Side-chain replacements in an antibody against an Ereboglobus carrier domain protein

The site on this carrier domain-containing protein from Ereboglobus poses a problem of mixed chemistry. Its helices expose nonpolar side chains next to acidic ones, and an adjoining loop adds a positive charge. A binder must cover the nonpolar surface without stranding charged groups away from water. All structures and binding effects described here are computed rather than measured.

The target sequence is: MSPQQPDTNPSEKLSRYEPEVREAYARYCETGDVDAVQIVIIAMVREHLPKPSDAPITDEQKLVEDLGYDSLAVAEVVFAIEDTFGLRIETSEIMQISTVGSLKEFIAKKLGPKNE

The starting antibody Fv is: VH: EVQLQQSGPELVKPGASVKISCKASGYIFINFAINWMKQSPEKSLEWIGEIDSGDGETTDNQKFKAKATLTVDKSSSTAYMQLKSLTSEDSAVYYCARTTFRYWGQGTSVTVSS VL: DIVLTQSPASLAVSLGQRATISCRASESFNNELIQRLQWYQQKPGQPPKVLIYAASILMSGVPARFSGSGSGTDFSLNIHPVEEDDIAMYFCQQDESSPITFGGGTKLEIK

Here is the predicted structure of the unmutated complex.
């Protein structure tokens, strides 16, 4: 009998997101596909924009200066990431993340070794 | 639904050891760290440490480093905390919780009778 | 270690009135963007339940009569209007730096 526990809530957790995002999260949960996480991270960054927008989000954009993140938005997105992916993001690490690309890279690094 | 089910109450003698289990269900165990807390009747909650369920690496509160050993069994999705050299000061309720502390176990009462 | 000092230790409030619980940190939180201070409710025989994270952000499903404020070293939890269901212990907690620490708790009672 397998002790494995399927993630009974992956699609429910992200139910307000587009199907592509939910499928990417499920793929990460099933296989550890860290590249799929990038899709989820971009969706979370968009969800927490202080001024909602459908404009493309690029790796070069700065969270504060370009996307308008204030302290509330930063706290919300950090908590959402921690709660979704089981991470702990230290205050000193948050201060080093300035762009969408650096956020994606940071999260990918944090998640990469867990499947070994 | 995410659940953390802890092992039952322990009544133990001074000097003994006890191993408390925390069985996870409803999520992918290796994706989330498990934290352990102590709550004694006259004290607030104290954080004992955190264990990464994927690689078994721990971050320990130095106060509890000699007292508590944290482990995981990935095949059973279960985290464990062993408390050794028990004294009456170790009598408390112990909790496991998943990062980010949204989900907690029901608590395990440990009573050290002297 | 960051020591969190709560006051008062015990508080009795009439139904419908305001309860205010204070939490003071021994060191100022350094991150101007995020104040990693949480508030928990604990009823007898139950584990703690998180109400507020990042000093002021309400957890999903928590009634709007709970609110949090503060930064640096001084934080507060406000409950208005107080309801009978709010009889509990309340704790602040920080994960700004390791080790994670909790406040000593405040018991809320109804007059």
């Amino acid at each position: 009998m397998s002790p494995q526990q399927p993630d009974t809530n992956p699609s429910e957790k992200l139910s307000r997101y587009e199907p592509e995002v939910r499928e990417a999260y499920a793929r990460y949960c099933e296989t550890g596909d860290v590249d799929a996480v990038q899709i989820v991270i971009i969706a979370m960054v968009r969800e927490h924009l202080p001024k909602p927008s459908d404009a493309p989000i690029t790796d070069e954009q700065k969270l504060v200066e370009d996307l308008g993140y204030d302290s509330l938005a930063v706290a919300e997105v950090v908590f959402a990431i921690e709660d979704t992916f089981g991470l702990r993001i230290e205050t000193s690490e948050i201060m080093q993340i300035s762009t969408v690309g650096s956020l994606k890279e940071f999260i990918a690094k944090k998640l990469g070794p867990k499947n070994e | 639904e995410v659940q953390l089910q802890q092992s039952g109450p322990e009544l133990v003698k001074p000097g003994a050891s006890v191993k408390i289990s925390c069985k996870a269900s409803g999520y992918i165990f290796i994706n989330f760290a498990i934290n352990w807390m102590k709550q004694s009747p006259e004290k607030s909650l104290e954080w004992i440490g955190e264990i990464d369920s994927g690689d078994g690496e721990t971050t320990d509160n130095q106060k509890f480093k000699a007292k508590a050993t944290l482990t995981v069994d990935k095949s059973s999705s279960t985290a464990y905390m062993q408390l050794k050299s028990l004294t009456s000061e170790d009598s408390a309720v112990y909790y496991c919780a998943r990062t980010t502390f949204r989900y907690w176990g029901q608590g395990t009462s440990v009573t050290v009778s002297s | 270690d960051i020591v969190l000092t709560q006051s008062p230790a015990s508080l009795a409030v009439s139904l419908g009135q305001r309860a205010t619980i204070s939490c003071r940190a021994s060191e100022s939180f350094n991150n101007e963007l995020i104040q990693r201070l949480q508030w928990y409710q604990q009823k007898p025989g139950q584990p703690p339940k998180v109400l507020i994270y990042a000093a002021s952000i309400l957890m999903s499903g928590v009634p709007a009569r709970f609110s949090g404020s503060g930064s640096g070293t001084d934080f507060s939890l406000n409950i208005h209007p107080v309801e009978e269901d709010d009889i509990a212990m309340y704790f602040c907690q920080q994960d700004e730096s390791s080790p994670i620490t909790f406040g000593g708790g405040t018991k809320l009672e109804i007059k």

Residues are numbered sequentially along each chain, not by an antibody convention. At the start, the light chain's CDR-L1 and CDR-L2 loops cover the target helix from Leu72 to Phe79, while the heavy chain meets target Asp83 and the residues just after it. Each design is made from the current lead, initially this antibody, and compared with it.

As modelled, phenylalanine in place of heavy Asp52, together with leucine in place of light Arg36, is a large loss for binding. Heavy Asp52 only grazes target Lys114, whereas light Arg36 forms a salt bridge with target Glu82 that leucine cannot make. Losing that bridge is a plausible cause, but the variant has no reliable binding geometry and the two replacements cannot be separated.

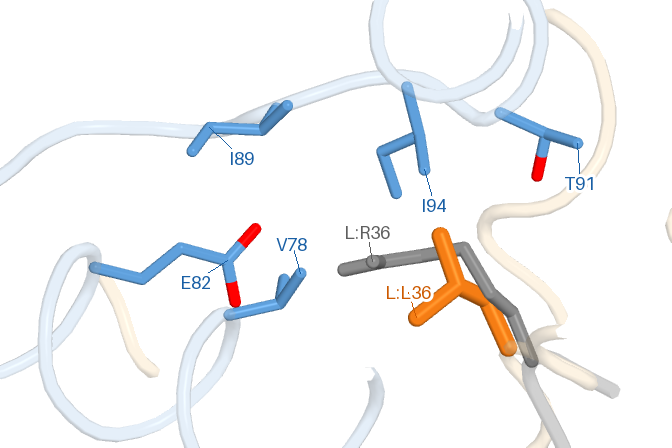
Leucine in place of light Arg36 near target Val78, Glu82 and Ile89, with the old side chain gray, the new one orange and target residues blue. Here and below, any dashes link polar atoms that lie close in one sampled model; a bond that most other predictions lack is treated as absent in the text.

Binding with asparagine in place of heavy Arg102 and alanine in place of light Leu33 is predicted to worsen. The salt bridge from heavy 102 to target Asp83 becomes a neutral hydrogen bond. Alanine still reaches target Val74, but with less nonpolar surface, and neighbouring light Ile34 loses that residue. Either the missing charge or the thinner packing could be responsible.

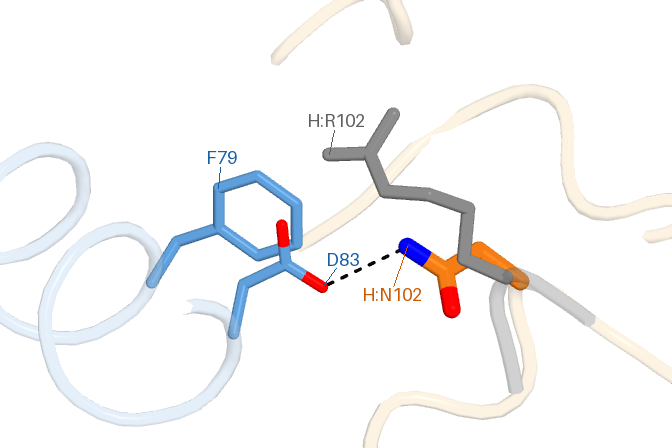
Asparagine in place of heavy Arg102, with target Phe79 and Asp83.

For the variant with aspartate in place of heavy Gly26, histidine in place of heavy Ile28 and glutamate in place of light Arg36, the computed result is a large loss relative to the current lead. No dependable complex emerges. Heavy Gly26 originally skirts target Asp7, and heavy Ile28 rests against target Pro6 and Cys29. Both new acids would lie near target acids, Asp7 and Glu82, so repulsion may contribute.

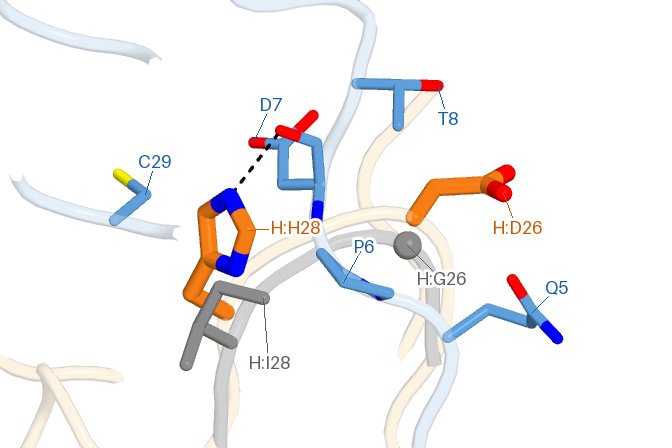
Histidine in place of heavy Ile28 and aspartate in place of heavy Gly26, with target Pro6, Asp7 and Cys29.

Per the model, valine in place of light Ile57, with leucine in place of light Glu96, probably enhances recognition of the target. Valine keeps target Leu72 but gives up Ala75 and Glu76, and leucine forfeits a hydrogen bond to target Thr91. The antibody shifts, however, and heavy Arg98 gains a hydrogen bond to the backbone of target Asp83. The benefit may come from this repositioning, since the local contacts do not explain it. Both replacements are carried forward.

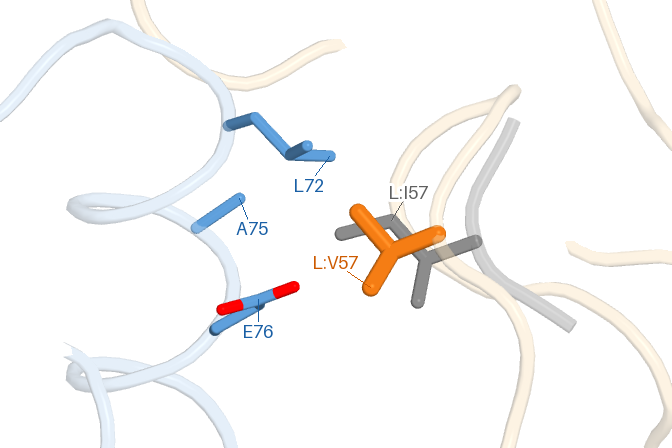
Valine in place of light Ile57, with target Leu72, Ala75 and Glu76.

If the current lead is given glutamate in place of light Leu33 and glutamine in place of light Tyr53, it is expected to bind less strongly. Light 33 leaves target Val74 and Ile94 for Thr91, and glutamine meets target Phe79 without an aromatic ring. The antibody moves, and heavy Arg98 loses its salt bridge to target Asp83. Polar side chains seem poorly matched to these nonpolar partners, although neither is tested alone.

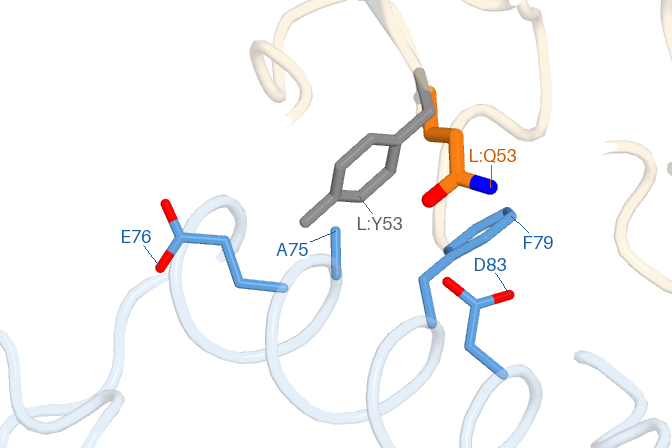
Glutamine in place of light Tyr53, with target Ala75, Glu76 and Phe79.

In the prediction, histidine in place of heavy Thr99 is a non-event for binding. Threonine has no steady partner, while histidine lies against target Arg88 and hydrogen-bonds to the backbone of target Leu87. Heavy Arg98 meanwhile loses its backbone bond to target Asp83, so the changes may cancel. Threonine is retained.

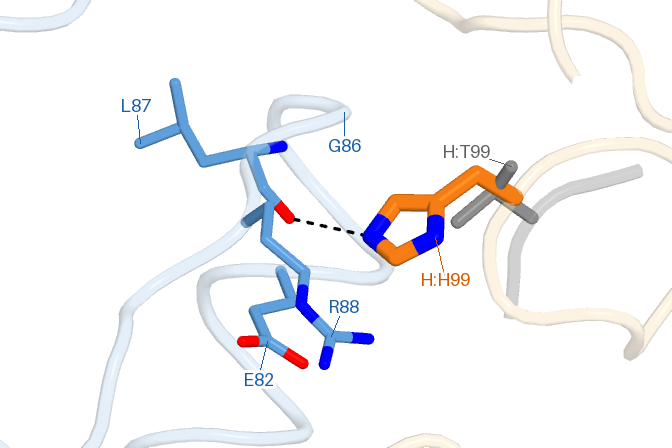
Histidine in place of heavy Thr99, with target Gly86, Leu87 and Arg88.

Binding with glutamine in place of heavy Gly26, isoleucine in place of heavy Arg102 and glutamate in place of light Ile34 is computed to worsen sharply. Heavy Gly26 has no steady contact to lose, but isoleucine cannot keep the salt bridge to target Asp83. Glutamate puts a charge where light Ile34 sits among target Ala75, Val78 and Ile94, and burying it would be costly. These explanations are tentative because the complex cannot be modelled with confidence.

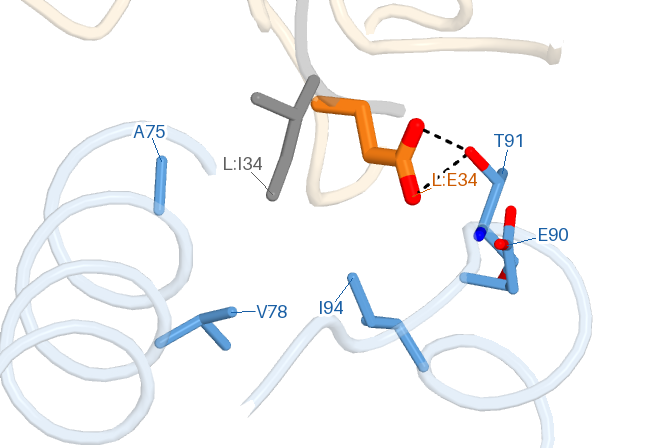
Glutamate in place of light Ile34, with target Ala75, Val78 and Ile94.

When glycine in place of light Leu33 and valine in place of light Leu96 are examined together, the modelled result is a large loss against the current lead. Again the binding geometry is uncertain. Light Leu96 only brushes target Arg88, whereas light Leu33 covers target Val74 and Ile94. Glycine removes that cover and may loosen the loop, making it the likelier cause.

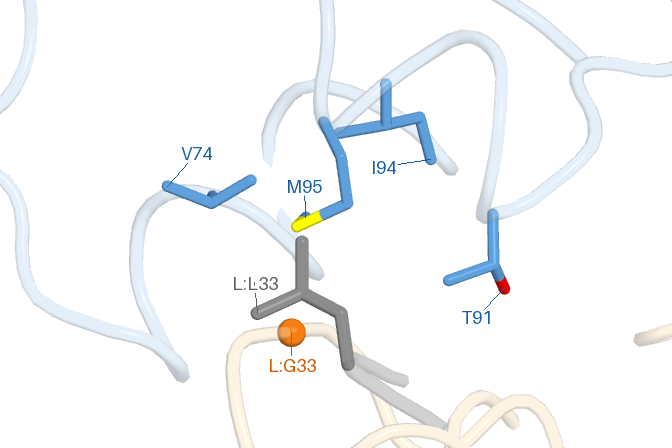
Glycine in place of light Leu33, with target Val74, Ile94 and Met95.

According to the model, arginine in place of heavy Asn31 probably improves recognition. Asparagine makes only glancing contact with target Tyr28, Phe85 and Gly86. The longer arginine lies along target Tyr28 and Cys29 and donates a hydrogen bond to the Cys29 backbone. This added reach apparently outweighs the loss of the bonds between heavy Arg98 and target Asp83. The gain belongs to this single replacement, which joins the current lead.

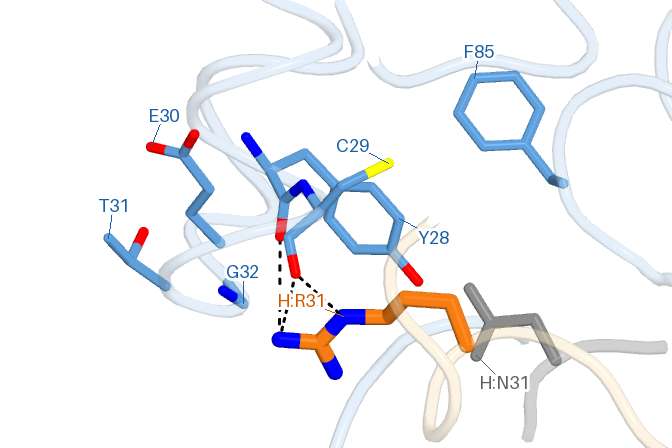
Arginine in place of heavy Asn31, with target Tyr28, Cys29 and Phe85.

With lysine in place of heavy Arg31, tyrosine in place of heavy Phe32 and phenylalanine in place of light Tyr53, the antibody is expected to bind much less strongly. Lysine keeps the charge but makes little contact with target Tyr28 and Cys29, suggesting that arginine's flat, hydrogen-bonding end matters. Tyrosine adds hydrogen bonds to the backbone of target Asp83 and Thr84, and light 53 stays against target Phe79. Light Asp95 also loses a backbone bond to target Arg88, and no single cause is established.

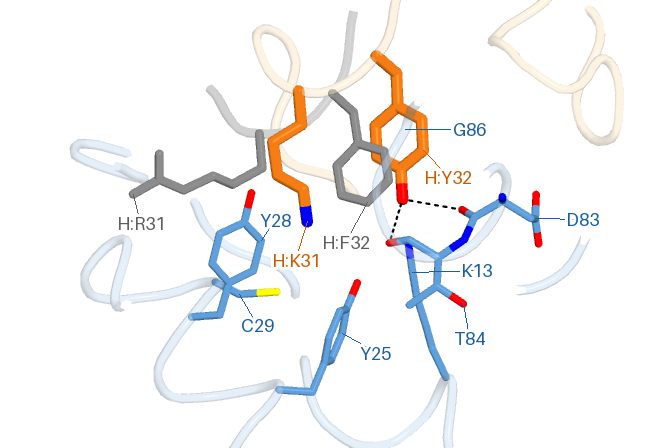
Tyrosine in place of heavy Phe32 and lysine in place of heavy Arg31, with target Tyr28, Cys29, Asp83 and Thr84.

As computed, leucine in place of light Ile34 makes little difference to binding. The side chain keeps target Ala75 and exchanges Val78 for Ile94, an apparently even trade between isomers on a nonpolar patch. The current lead is unchanged.

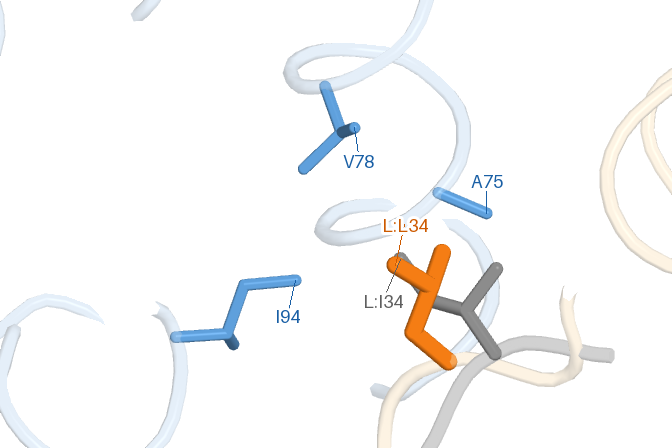
Leucine in place of light Ile34, with target Ala75, Val78 and Ile94.

Binding with leucine in place of each of light Ile34, Ser56 and Met59 is predicted to improve. Light Ser56 has no steady partner, but leucine there reaches target Ser71 and Leu72. Light Leu34 now spans target Ala75, Val78 and Ile94, and light 59 stays on target Phe79. The antibody shifts, restoring the salt bridge from heavy Arg98 to target Asp83. Since light Leu34 alone is neutral, the gain presumably needs one or both CDR-L2 replacements, perhaps through wider cover of the helix. All three are carried forward.

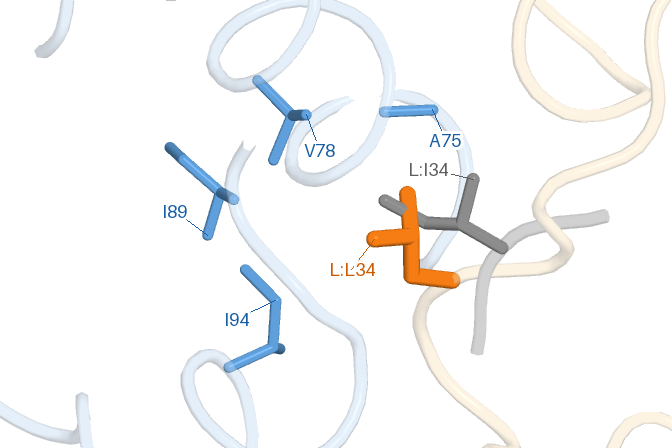
Leucine in place of light Ile34, with target Ala75, Val78, Ile89 and Ile94.

For histidine in place of heavy Gly26, asparagine in place of heavy Phe32 and histidine in place of heavy Arg98, the predicted result is a loss relative to the current lead. Heavy His26 gains only a faint contact with target Pro6. The phenylalanine ring covers target Asp83 through Gly86, while asparagine merely grazes Gly86. Heavy His98 keeps neither the salt bridge nor the backbone bond to target Asp83. The loss probably reflects this weakened hold on the helix end.

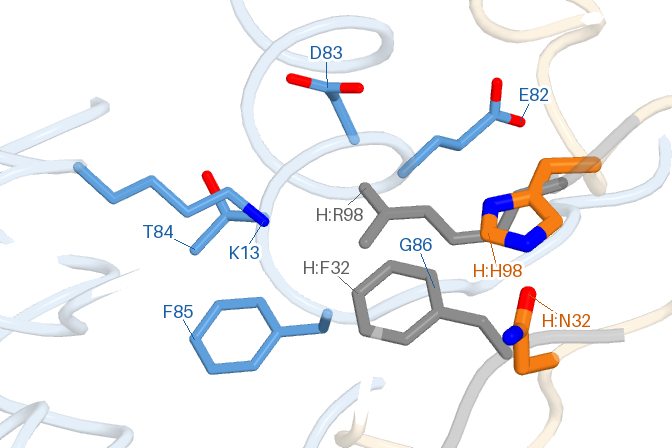
Asparagine in place of heavy Phe32 and histidine in place of heavy Arg98, with target Asp83, Thr84, Phe85 and Gly86.

Per the model, tyrosine in place of heavy Phe32 probably leaves recognition intact. The ring remains on target Phe85 and Gly86, and hydrogen bonds to the backbone of target Asp83 and Thr84 replace plain packing. They may only repay the cost of taking a hydroxyl out of water. Phenylalanine stays, but this tolerance suggests that tyrosine is not the main liability in the earlier design containing heavy Lys31.

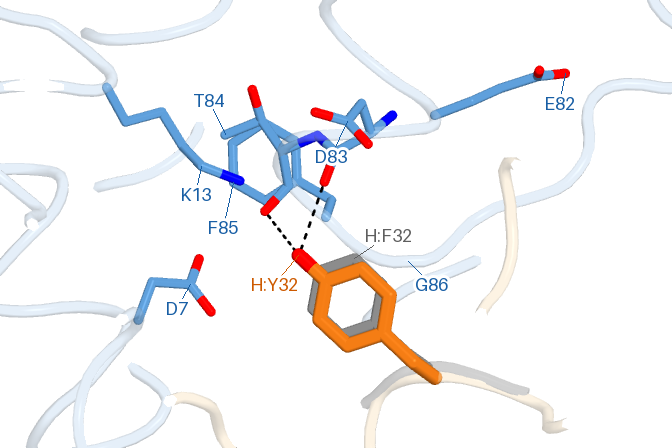
Tyrosine in place of heavy Phe32, with target Asp83, Thr84, Phe85 and Gly86.

If the current lead receives tryptophan in place of heavy Arg31 and methionine in place of light Leu56, it is expected to bind more weakly. Tryptophan contacts target Tyr28 and Cys29 but lacks the hydrogen bond that arginine now makes to Tyr28. Methionine keeps target Ser71 and Leu72, yet the antibody shifts and light Glu32 loses a backbone bond to Ser71. The missing hydrogen bonds may account for the decline, though either replacement could drive it.

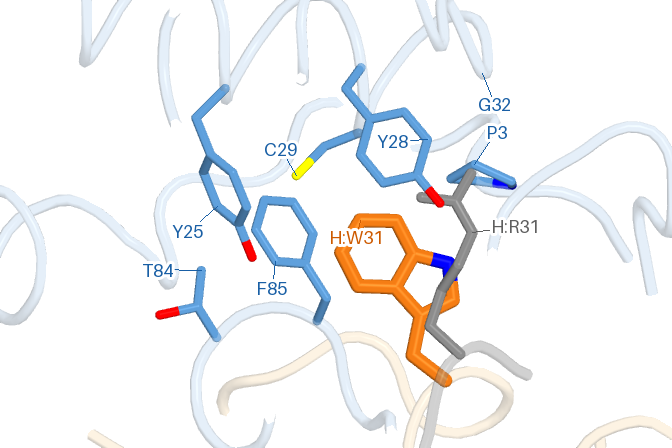
Tryptophan in place of heavy Arg31, with target Tyr25, Tyr28 and Cys29.

In the model, tyrosine in place of heavy Phe32, combined with glutamate in place of light Leu96, is neutral for binding. Tyrosine repeats its bonds to the target backbone, and glutamate, the starting residue, adds a hydrogen bond to the existing contact with target Thr91. As tyrosine alone is also neutral, light 96 appears to accept either side chain here. Neither replacement is adopted.

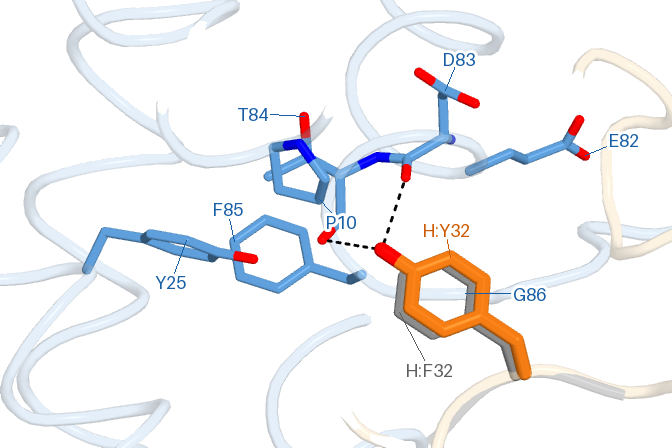
Tyrosine in place of heavy Phe32, with target Asp83, Thr84 and Gly86.

Binding with glutamate in place of heavy Tyr27, histidine in place of heavy Gly54 and glutamine in place of light Leu33 is computed to worsen. Heavy 27 trades a marginal contact with target Asp7 for a salt bridge to target Lys13, and heavy 54 remains without a steady partner. Glutamine largely releases target Val74, and heavy Arg31 leaves target Tyr28 as the antibody shifts. The new bridge apparently does not offset these losses.

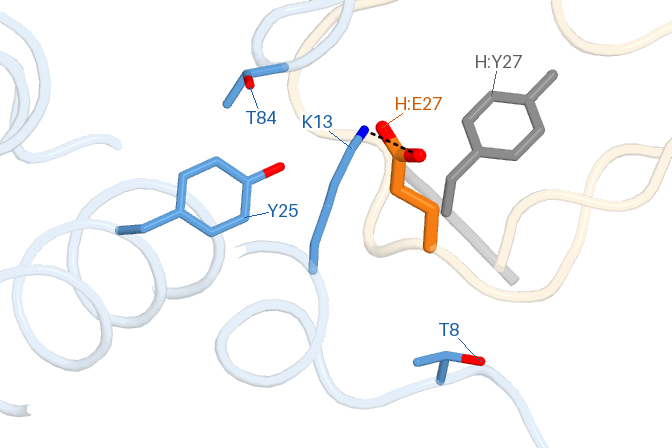
Glutamate in place of heavy Tyr27, with target Thr8, Lys13 and Tyr25.

The best design overall is the one that introduces the three light-chain leucines. It differs from the start by heavy Arg31 and light Leu34, Leu56, Val57, Leu59 and Leu96. Its interface is modelled with confidence, and its predicted binding is far better than that of the starting antibody.

Its sequence is: VH: EVQLQQSGPELVKPGASVKISCKASGYIFIRFAINWMKQSPEKSLEWIGEIDSGDGETTDNQKFKAKATLTVDKSSSTAYMQLKSLTSEDSAVYYCARTTFRYWGQGTSVTVSS VL: DIVLTQSPASLAVSLGQRATISCRASESFNNELLQRLQWYQQKPGQPPKVLIYAALVLLSGVPARFSGSGSGTDFSLNIHPVEEDDIAMYFCQQDLSSPITFGGGTKLEIK

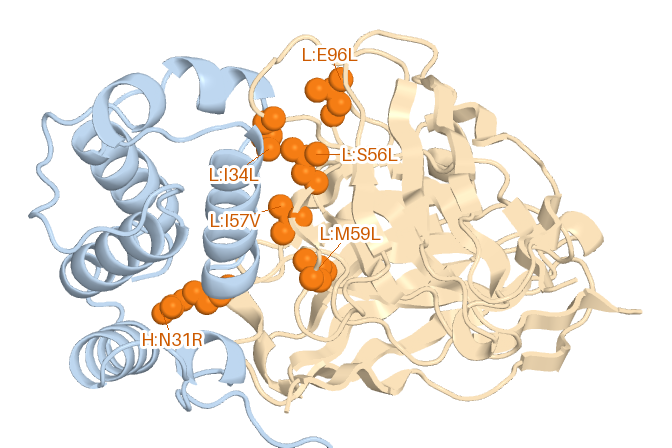
The final complex, with the target pale blue, the binder pale orange and side chains that differ from the start as orange spheres.

Against this target, the predictions favor nonpolar light-chain cover of the helical face: leucine at 33 for target Val74, leucine or isoleucine at 34 for Ala75, Val78 and Ile94, and aliphatic residues at 56, 57 and 59 along Ser71 to Phe79, supported by light Tyr53. They favor keeping light Arg36 opposite target Glu82, heavy Arg98 and Arg102 opposite target Asp83, and light Asp95 and heavy Glu50 opposite target Arg88. Heavy 31 does best as arginine reaching target Tyr28, and heavy 32 as either phenylalanine or tyrosine over the helix end. The changes to avoid are small or polar residues at light 33, charge at light 34, loss of the heavy 32 ring and removal of the interface arginines, although these warnings all rest on combined replacements. An added hydrogen bond or salt bridge does not by itself ensure stronger predicted binding.